# Editing a minibinder against prefoldin subunit 1

The target is prefoldin subunit 1 from Agaricomycetes.

Target sequence: MLRGKRSGTNVSDIPLLTKFQRGRPSRDHLSLYIDLNTIMATLPDDTLRKILLQINQSINDSSRAVASTKAQTAAKERDRRVVQLTTKEISAIPPNSGAQFYRGVGKMFMQEPRSTIDNSLKDQEKELTNDINNLAKKIKYHEKQLNDSQAQMRDIFHAAENR

Starting binder sequence: MARKLRVFIRAVTRDGRLIDAVIEADVDVEALSEPERAAVALAASRRYLRERGIDYDDLDRPDLDRRPDGEPIPNVVDLGGDDDDIYVIFPRS

Backbone model:
Amino acid sequence: MLRGKRSGTNVSDIPLLTKFQRGRPSRDHLSLYIDLNTIMATLPDDTLRKILLQINQSINDSSRAVASTKAQTAAKERDRRVVQLTTKEISAIPPNSGAQFYRGVGKMFMQEPRSTIDNSLKDQEKELTNDINNLAKKIKYHEKQLNDSQAQMRDIFHAAENR
Amino acid sequence: MARKLRVFIRAVTRDGRLIDAVIEADVDVEALSEPERAAVALAASRRYLRERGIDYDDLDRPDLDRRPDGEPIPNVVDLGGDDDDIYVIFPRS
């Protein structure tokens, strides 16, 4: 065993971690976490160990941010669909039907003109669409951070393997 | 042409008394934002009820499209589903 040489010996028993892939079973499985702890125990340099901990924290943070932002997007898309269906139902009511429109306010109902309700629904759909577009940008940002942090981790283990 | 703020009160007191009224607040609706209209509507409703010895906070609001016994009101349609409070009242003729 070549203890003083860093090529192969420090990472010889962790080839699966140098294969840290976007495969979701491995990420949701404890195997990556367990292997990271094993790698940290074998590192000869406290500075490198701190860097790997920071990268792992970034991976965890970015992964949670992606999932959270996708959940927010799904909720906004559901809300937009409801607004679109309500708008369609109102558009089917003839303007000369004599219909009166009410909106709930606390325990009471406030009469509103049809045009006010139509404009409110249009504004809601526009705002929801803008929110969805902004959330899509946040997803791309968080996914890039995740991918960059995963690439940094792979580069460190690849460099250690080839020493 | 100024439009007054119309408020529909349909509520049941804790002792089972039905309140079914339409009131108007004397304000220029076109000069008010939606939160301002809501605040005026709530203030007018509280005043109307207090004048009649009714505490606004003791009320339960049934769905506008239902009678207290749960029977549907045929000229009232709920457009908002479970999460929205938009109702349409068609004229009876």
């Amino acid at each position: 065993m070549l203890r003083g040489k860093r090529s192969g010996t420090n990472v010889s028993d962790i080839p699966l971690l140098t294969k840290f892939q976007r495969g979701r079973p491995s990420r949701d499985h404890l195997s990556l976490y367990i292997d990271l702890n094993t790698i940290m125990a074998t590192l000869p340099d406290d500075t490198l160990r701190k860097i790997l901990l920071q990268i792992n924290q970034s991976i965890n943070d970015s992964s949670r941010a992606v999932a959270s932002t996708k959940a927010q997007t799904a909720a906004k898309e559901r809300d937009r669909r409801v607004v679109q269906l309500t708008t369609k139902e109102i558009s089917a009511i003839p303007p000369n039907s004599g219909a009166q429109f009410y909106r709930g306010v606390g325990k009471m109902f406030m009469q509103e003109p049809r045009s006010t309700i139509d404009n409110s629904l249009k504004d809601q759909e526009k705002e929801l669409t803008n929110d969805i577009n902004n959330l899509a940008k946040k997803i791309k940002y968080h996914e890039k951070q995740l991918n960059d942090s995963q690439a940094q981790m792979r580069d460190i283990f690849h460099a250690a393997e080839n020493r | 042409m100024a439009r007054k703020l119309r408020v529909f009160i349909r509520a049941v007191t804790r002792d089972g008394r039905l309140i079914d009224a339409v009131i108007e607040a004397d304000v220029d609706v076109e000069a008010l934002s939606e939160p301002e209209r809501a605040a005026v509507a709530l203030a007018a409703s509280r005043r109307y009820l207090r004048e009649r010895g009714i505490d606004y906070d003791d009320l339960d609001r049934p769905d506008l499209d239902r009678r207290p016994d749960g029977e549907p009101i045929p000229n009232v349609v709920d457009l908002g589903g479970d999460d929205d409070d938009i109702y349409v009242i068609f004229p009876r003729s």

All structures and binding outcomes here are computed, not measured.

## Candidate 1: E34Q

The starting binder is the first template, the running best on which edits are made and judged. Its helix residue E34 forms a salt bridge with target R103 but lies near the like-charged target E112.

E34Q is predicted to be neutral, so the template stays. Glutamine still rests against R103, and removing an attraction and a repulsion together may balance out.

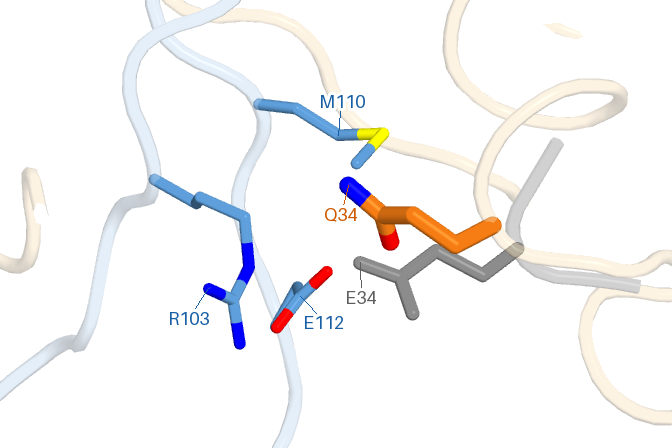
E34Q near target R103, M110 and E112, with the old side chain gray, the new one orange and target residues blue. Here and below, any dashes link polar atoms that lie close in one sampled model; some don't hold up in repeat predictions, and the text doesn't count them.

## Candidate 2: V88I

V88, in the binder's fourth strand, nestles against target I93, A99 and F101.

V88I is predicted to bind much more weakly and is dropped. No reliable complex emerges, so contacts cannot explain why an extra methyl group costs so much in this template.

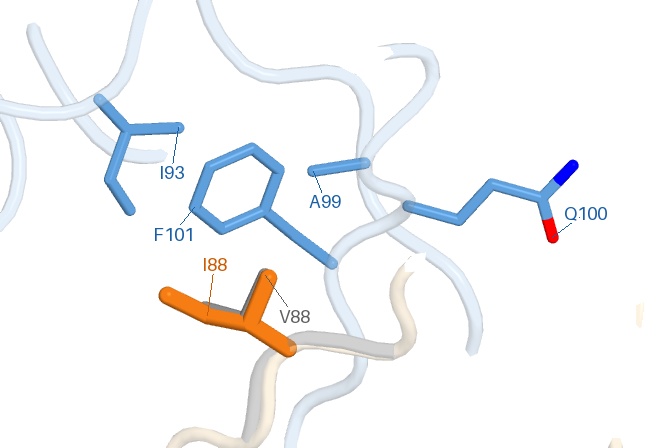
V88I with target I93, A99, Q100 and F101.

## Candidate 3: R61I

Binder loop residue R61 hydrogen-bonds to the backbone of target G106 and lies against target K107 and F109.

The calculation disfavors R61I, and it is not kept. Isoleucine still touches K107 and F109, but its side chain cannot hydrogen-bond, which probably explains the loss. Binder L42 also leaves target V105.

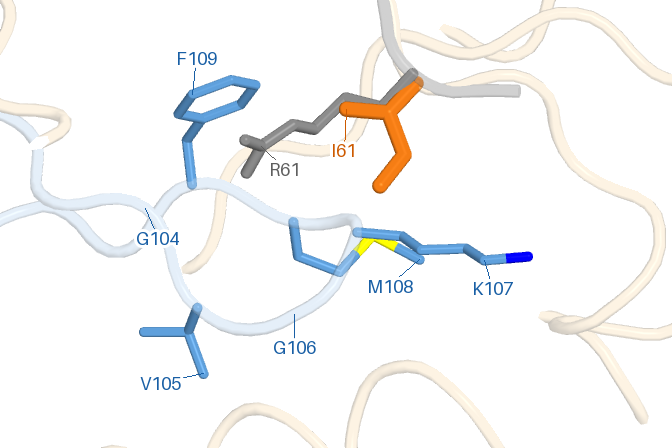
R61I beside target G104 through F109.

## Candidate 4: L42W, L59D, I86W

Binder L42, in the first helix, touches target V105. Loop residue L59 hydrogen-bonds through its backbone to target K107, and strand residue I86 meets target I117.

The set is predicted to diminish binding sharply and is discarded. Its placement on the target is uncertain. The tryptophans may crowd sites suited to smaller hydrophobic groups, but no edit is isolated.

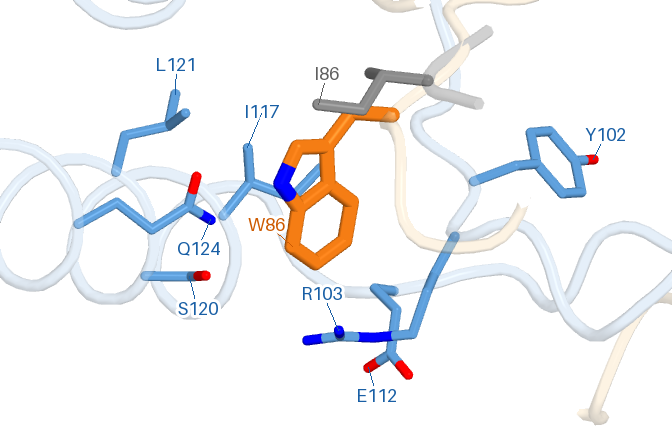
I86W among target Y102, R103, E112, I117, S120, L121 and Q124.

## Candidate 5: F8W, S45K, L79Y, Y87H

Binder F8 touches target Y102 and pairs backbones with target F109, while binder Y87 does the converse. Binder S45 meets target M108, and binder L79 meets target E89 and I90.

This candidate is predicted to bind more weakly, leaving the template unchanged. W8 and H87 preserve the strand pairing, and Y79 additionally reaches target I93. K45 only grazes target K107 and M108, while binder A38 and L42 lose target V105. A long lysine may unsettle the helix's fit, though any of the edits could contribute.

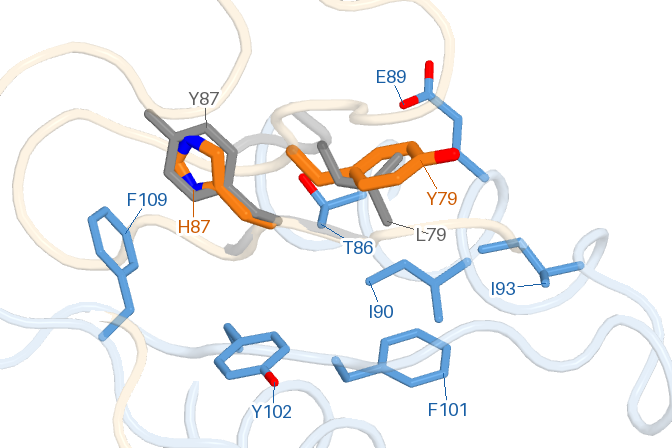
L79Y and Y87H with target T86, E89, I90, I93, F101, Y102 and F109.

## Candidate 6: L5D, R6N, F8Q, Y87F

In the binder's first strand, L5 touches target M110, R6 pairs backbones with target Q111, and F8 lies against target Y102. Binder Y87 covers target F109.

The combination is predicted to be deleterious and is set aside. Q8 and F87 retain their predecessors' contacts, but D5 and N6 only brush the target. Losing a hydrophobic contact and backbone pairing at this end of the strand is a plausible cause.

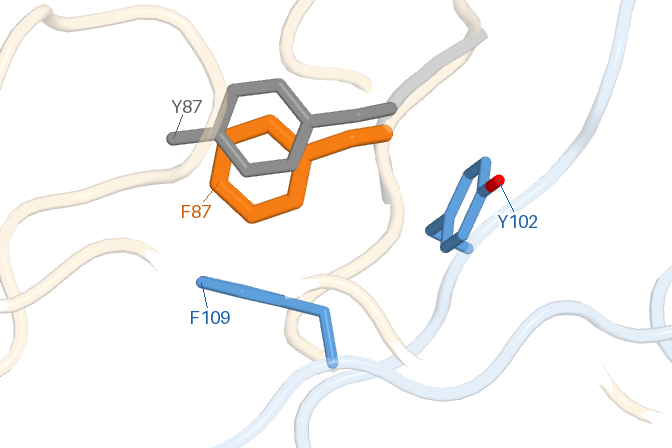
Y87F with target Y102 and F109.

## Candidate 7: I9M, R37Q, L49I, D57T

Binder I9 touches target M108, which binder L49 just skims. Binder R37 lies along target M110, and the backbone of binder D57 hydrogen-bonds to target K107.

Weaker binding is predicted, so none of these edits is retained. M9 and Q37 keep their partners, while I49 and T57 make no lasting contact. Binder Y56 also loses a hydrogen bond to K107, suggesting a loosened grip on that lysine.

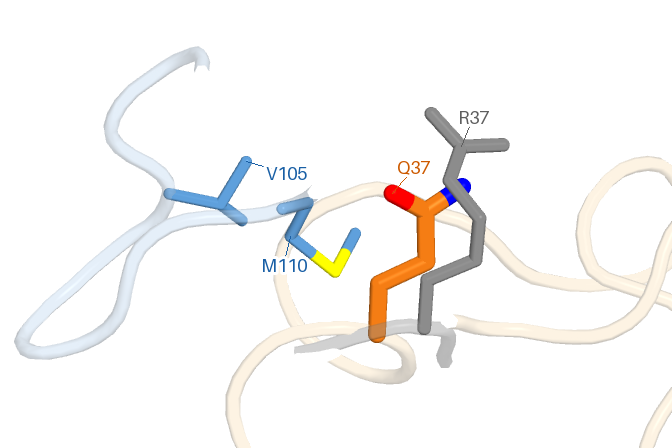
R37Q with target V105 and M110, the old binder laid onto the new pose.

## Candidate 8: R6N, L64K, I89P, F90L

Binder R6 and I89 pair backbones with target Q111 and Q100, respectively, and I89 also touches target Y102. Binder L64 meets target F109, and binder F90 meets target I93 and A99.

The calculation strongly disfavors this set, which is dropped. There is no dependable model to inspect. Proline lacks the amide hydrogen that position 89 may need for pairing, and lysine is a poor substitute in a hydrophobic contact, but both explanations are conjecture.

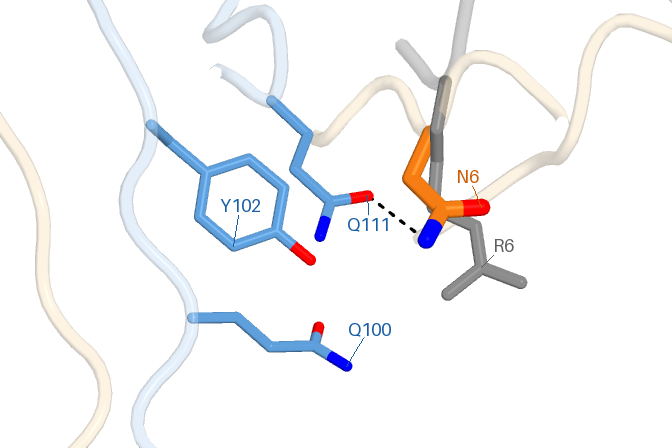
R6N with target Q100, Y102 and Q111.

## Candidate 9: R6K

Binder R6 rests against target Q111 and hydrogen-bonds with it backbone to backbone.

With R6K, predicted binding is essentially unchanged, and the template stands. Lysine keeps both interactions, suggesting that either long, basic side chain serves.

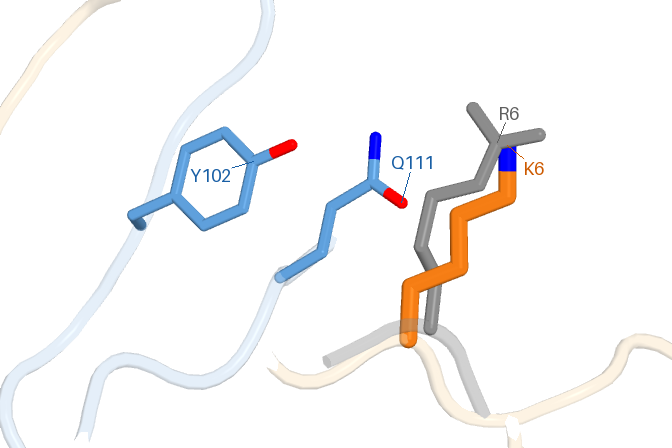
R6K with target Y102 and Q111.

## Candidate 10: D85E

D85, in the binder's fourth strand, pairs backbones with target G104.

D85E is predicted to be neutral and is not adopted. Glutamate keeps the bond and also leans on G104. The backbone probably matters more here than side-chain length.

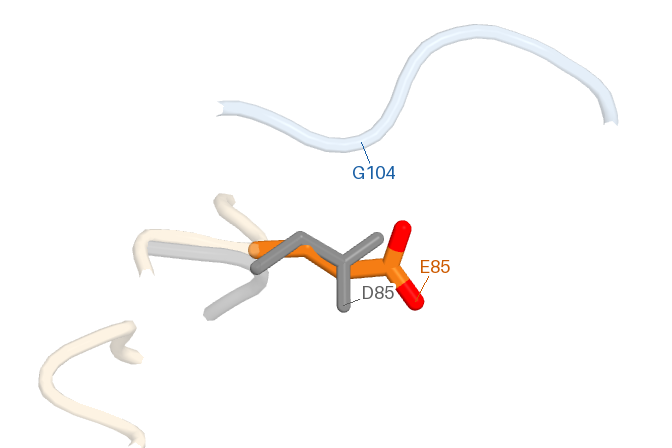
D85E beside target G104.

## Candidate 11: R3K, F8V, E34D, D57E

Binder R3 grazes target Q111 and P113, and binder F8 contacts target Y102 and F109. Binder E34 forms its salt bridge with target R103, and the backbone of binder D57 holds target K107.

The calculation neither favors nor disfavors the set, so the template remains. V8 and E57 keep the old contacts, K3 drifts from the target, and D34 loses the bridge while staying near target E112. Unless the effects cancel, neither that bridge nor a ring at position 8 seems essential.

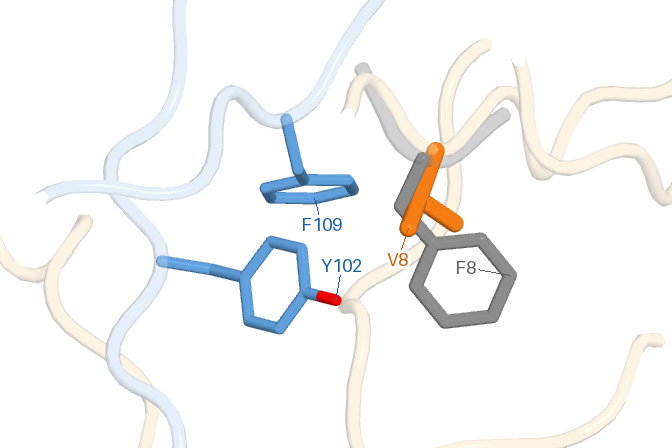
F8V with target Y102 and F109.

## Candidate 12: E34Q, L64F, I89Q

Binder E34 sits between target R103 and E112, and binder L64 touches target F109. Binder I89 pairs backbones with target Q100 and lies against target Y102.

This candidate is predicted to bind more tightly and becomes the template. F64 reaches both Y102 and F109, Q89 adds a hydrogen bond to Y102 while preserving the pairing, and Q34 rests against R103. Since E34Q alone is predicted to be neutral, the gain probably comes from fuller engagement of the target's aromatic rings by one or both of the other edits.

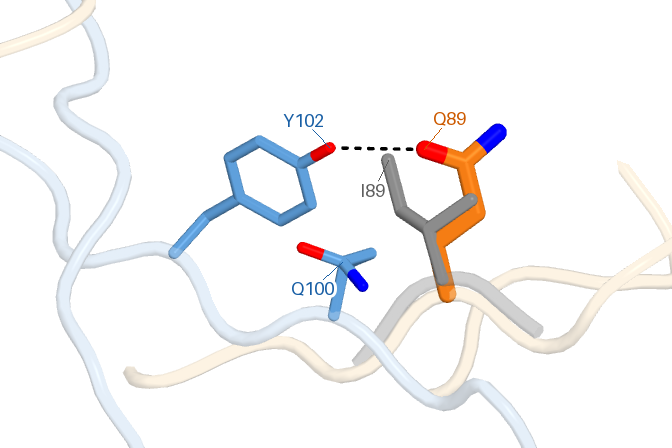
I89Q with target Q100 and Y102.

## Candidate 13: R6K, G81T, D85P, V88I

Binder R6 and D85 pair backbones with target Q111 and G104, respectively, and R6 has a further hydrogen bond to Q111. Binder loop residue G81 skims target V82 and T86, while binder V88 touches target I93, A99 and F101.

The set is predicted to boost binding, and all four edits enter the template. K6 keeps its backbone bond, as does P85, necessarily through its carbonyl. T81 settles against target V82, and binder L79 and G80 engage target T86, so a better hold on this target helix may explain the gain.

I88 touches target I93 and F101. Its acceptance here, despite the large predicted loss in candidate 2, suggests that its effect depends on the surrounding sequence.

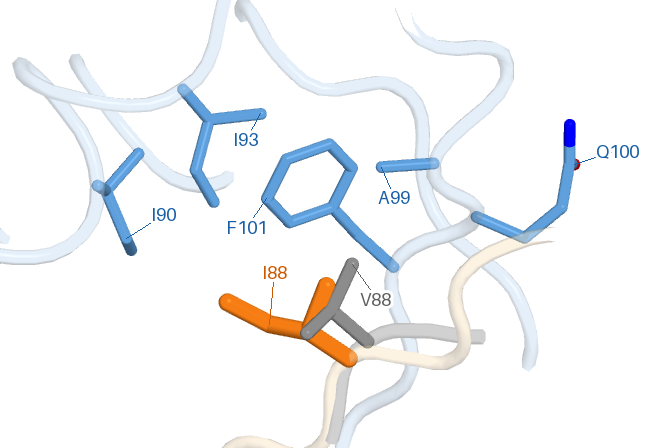
V88I with target I90, I93, A99, Q100 and F101.

## Candidate 14: V77R

V77, in the binder's third strand, has no persistent contact with the target.

V77R is favored by the calculation and is carried forward. Arginine lies along target E89 and forms a salt bridge with it. Its length and positive charge probably recruit an acidic partner that valine cannot reach.

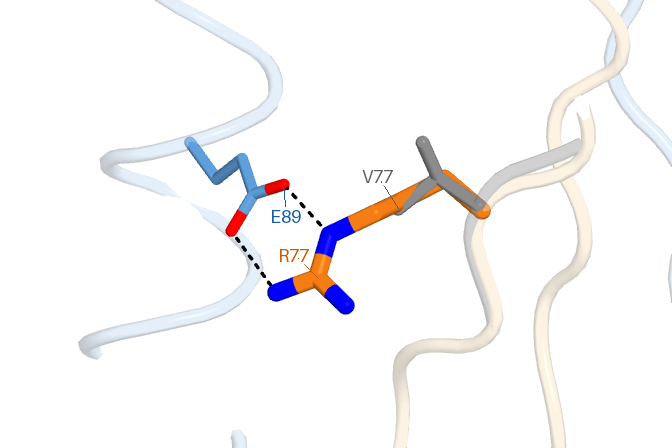
V77R with target E89.

## Candidate 15: F64L

Binder loop residue F64 rests against target Y102 and F109, and F64L restores the starting leucine.

The reversal is predicted to diminish binding greatly, so F64 stays. Leucine still touches both rings, although binder P62 loses F109. Phenylalanine's broad, flat face probably fills this site better, and this single edit shows its importance to the prediction in the current template.

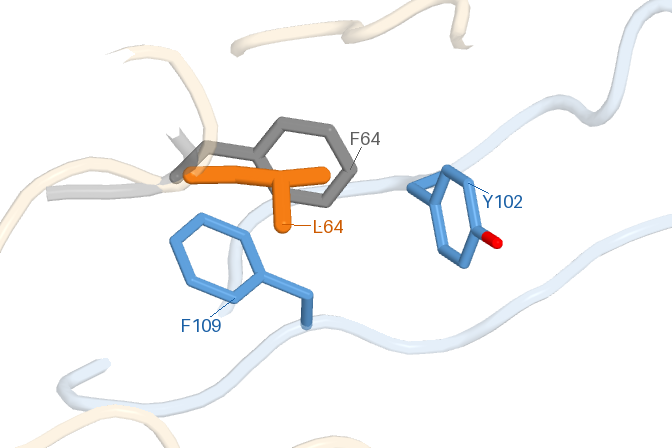
F64L with target Y102 and F109.

## Candidate 16: R61M, R77E, Y87H, I88M

Binder R61 hydrogen-bonds to the backbone of target G106, and binder R77 forms the salt bridge with target E89. Binder Y87 pairs with target Y102 and covers target F109, while binder I88 meets target I90, I93 and F101.

Far weaker binding is predicted, and the template is kept. The complex cannot be modelled with confidence. Losing the hydrogen-bonding side chain at 61 and placing an acid near target E89 are likely liabilities, in line with candidates 3 and 14, but their shares are unknown.

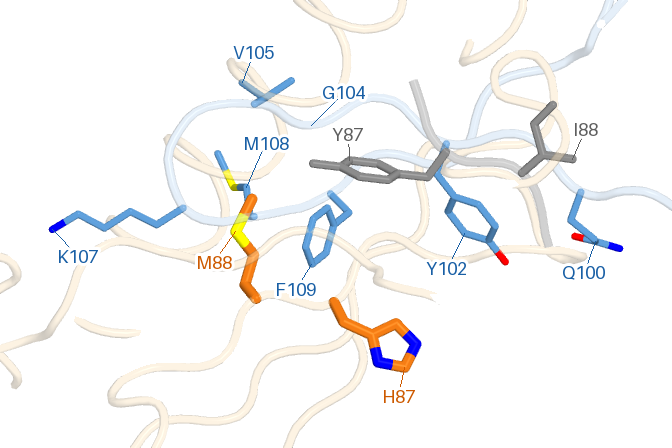
I88M and Y87H with target Q100, Y102, G104, V105, K107, M108 and F109, the variant laid onto the earlier design's pose.

## Candidate 17: R37E

Binder helix residue R37 lies along target M110 and now forms a salt bridge with target E112.

R37E is predicted to be neutral and is not taken up. Glutamate puts a like charge near E112, and binder A41 loses target M108 and M110. These contacts do not explain why the change is tolerated.

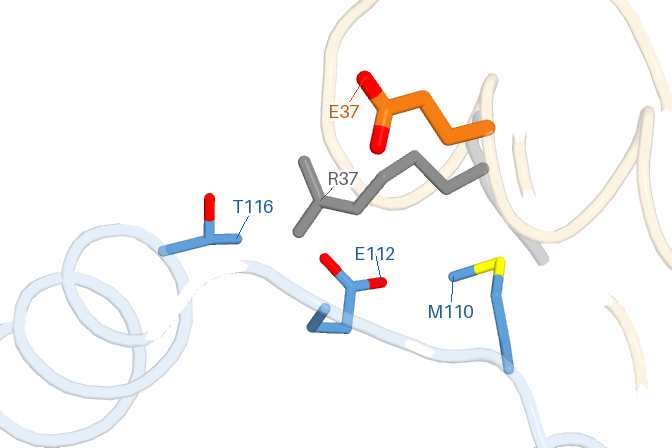
R37E with target M110, E112 and T116.

## Candidate 18: F64H, I86M, P91V

Binder F64 contacts target Y102 and F109, and binder I86 contacts target I117 and L121. In the binder's terminal loop, P91 rests on target S97 and G98.

The trio is predicted to be highly deleterious and is discarded. No trustworthy arrangement is found. A smaller, more polar ring at 64 is a reasonable suspect given candidate 15, but the other edits may matter too.

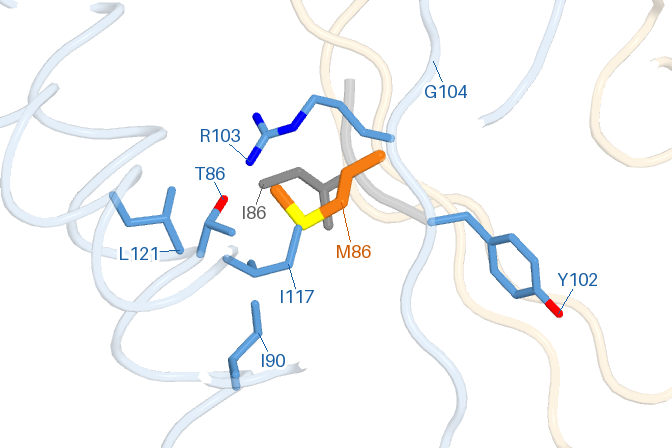
I86M with target T86, I90, Y102, R103, G104, I117 and L121, the variant laid onto the earlier design's pose.

## The final design

Candidate 14 is the best overall, carrying R6K, E34Q, L64F, V77R, G81T, D85P, V88I and I89Q. It is predicted to bind far more tightly than the starting binder, with a confidently modelled interface.

Final binder sequence: MARKLKVFIRAVTRDGRLIDAVIEADVDVEALSQPERAAVALAASRRYLRERGIDYDDLDRPDFDRRPDGEPIPNVRDLGTDDDPIYIQFPRS

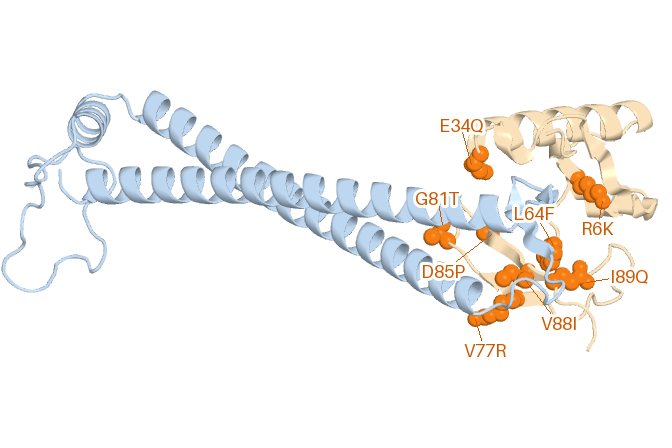
The whole final complex, with the target pale blue, the binder pale orange and side chains that differ from the start as orange spheres.

## What this target wants from a binder

The predictions favor a binder that pairs backbones with the target's strands: binder positions 6 and 8 with target Q111 and F109, and binder 85, 87 and 89 with target G104, Y102 and Q100. Side chains can vary here, with lysine or arginine at 6 and proline tolerated at 85.

The clearest side-chain preferences are phenylalanine at binder 64, against target Y102 and F109; arginine at 77, opposite target E89; and arginine at 61, bonding to the backbone of target G106. The favored design also holds target K107 with binder residues 56, 57 and 59, and sets hydrophobic residues at 5, 86, 88 and 90 against target M110, I117, F101 and I93, respectively. Glutamine at 89 and threonine at 81 are favored only as parts of combinations, while the salt bridges from 34 and 37 appear dispensable.

The predictions argue against leucine at 64 or isoleucine at 61, and call for checking isoleucine at 88 in each new context. On the weaker evidence of combined edits, they also discourage aspartate at 5, asparagine at 6, tryptophan at 42, an acid at 77, tryptophan or methionine at 86, histidine at 87 and proline at 89.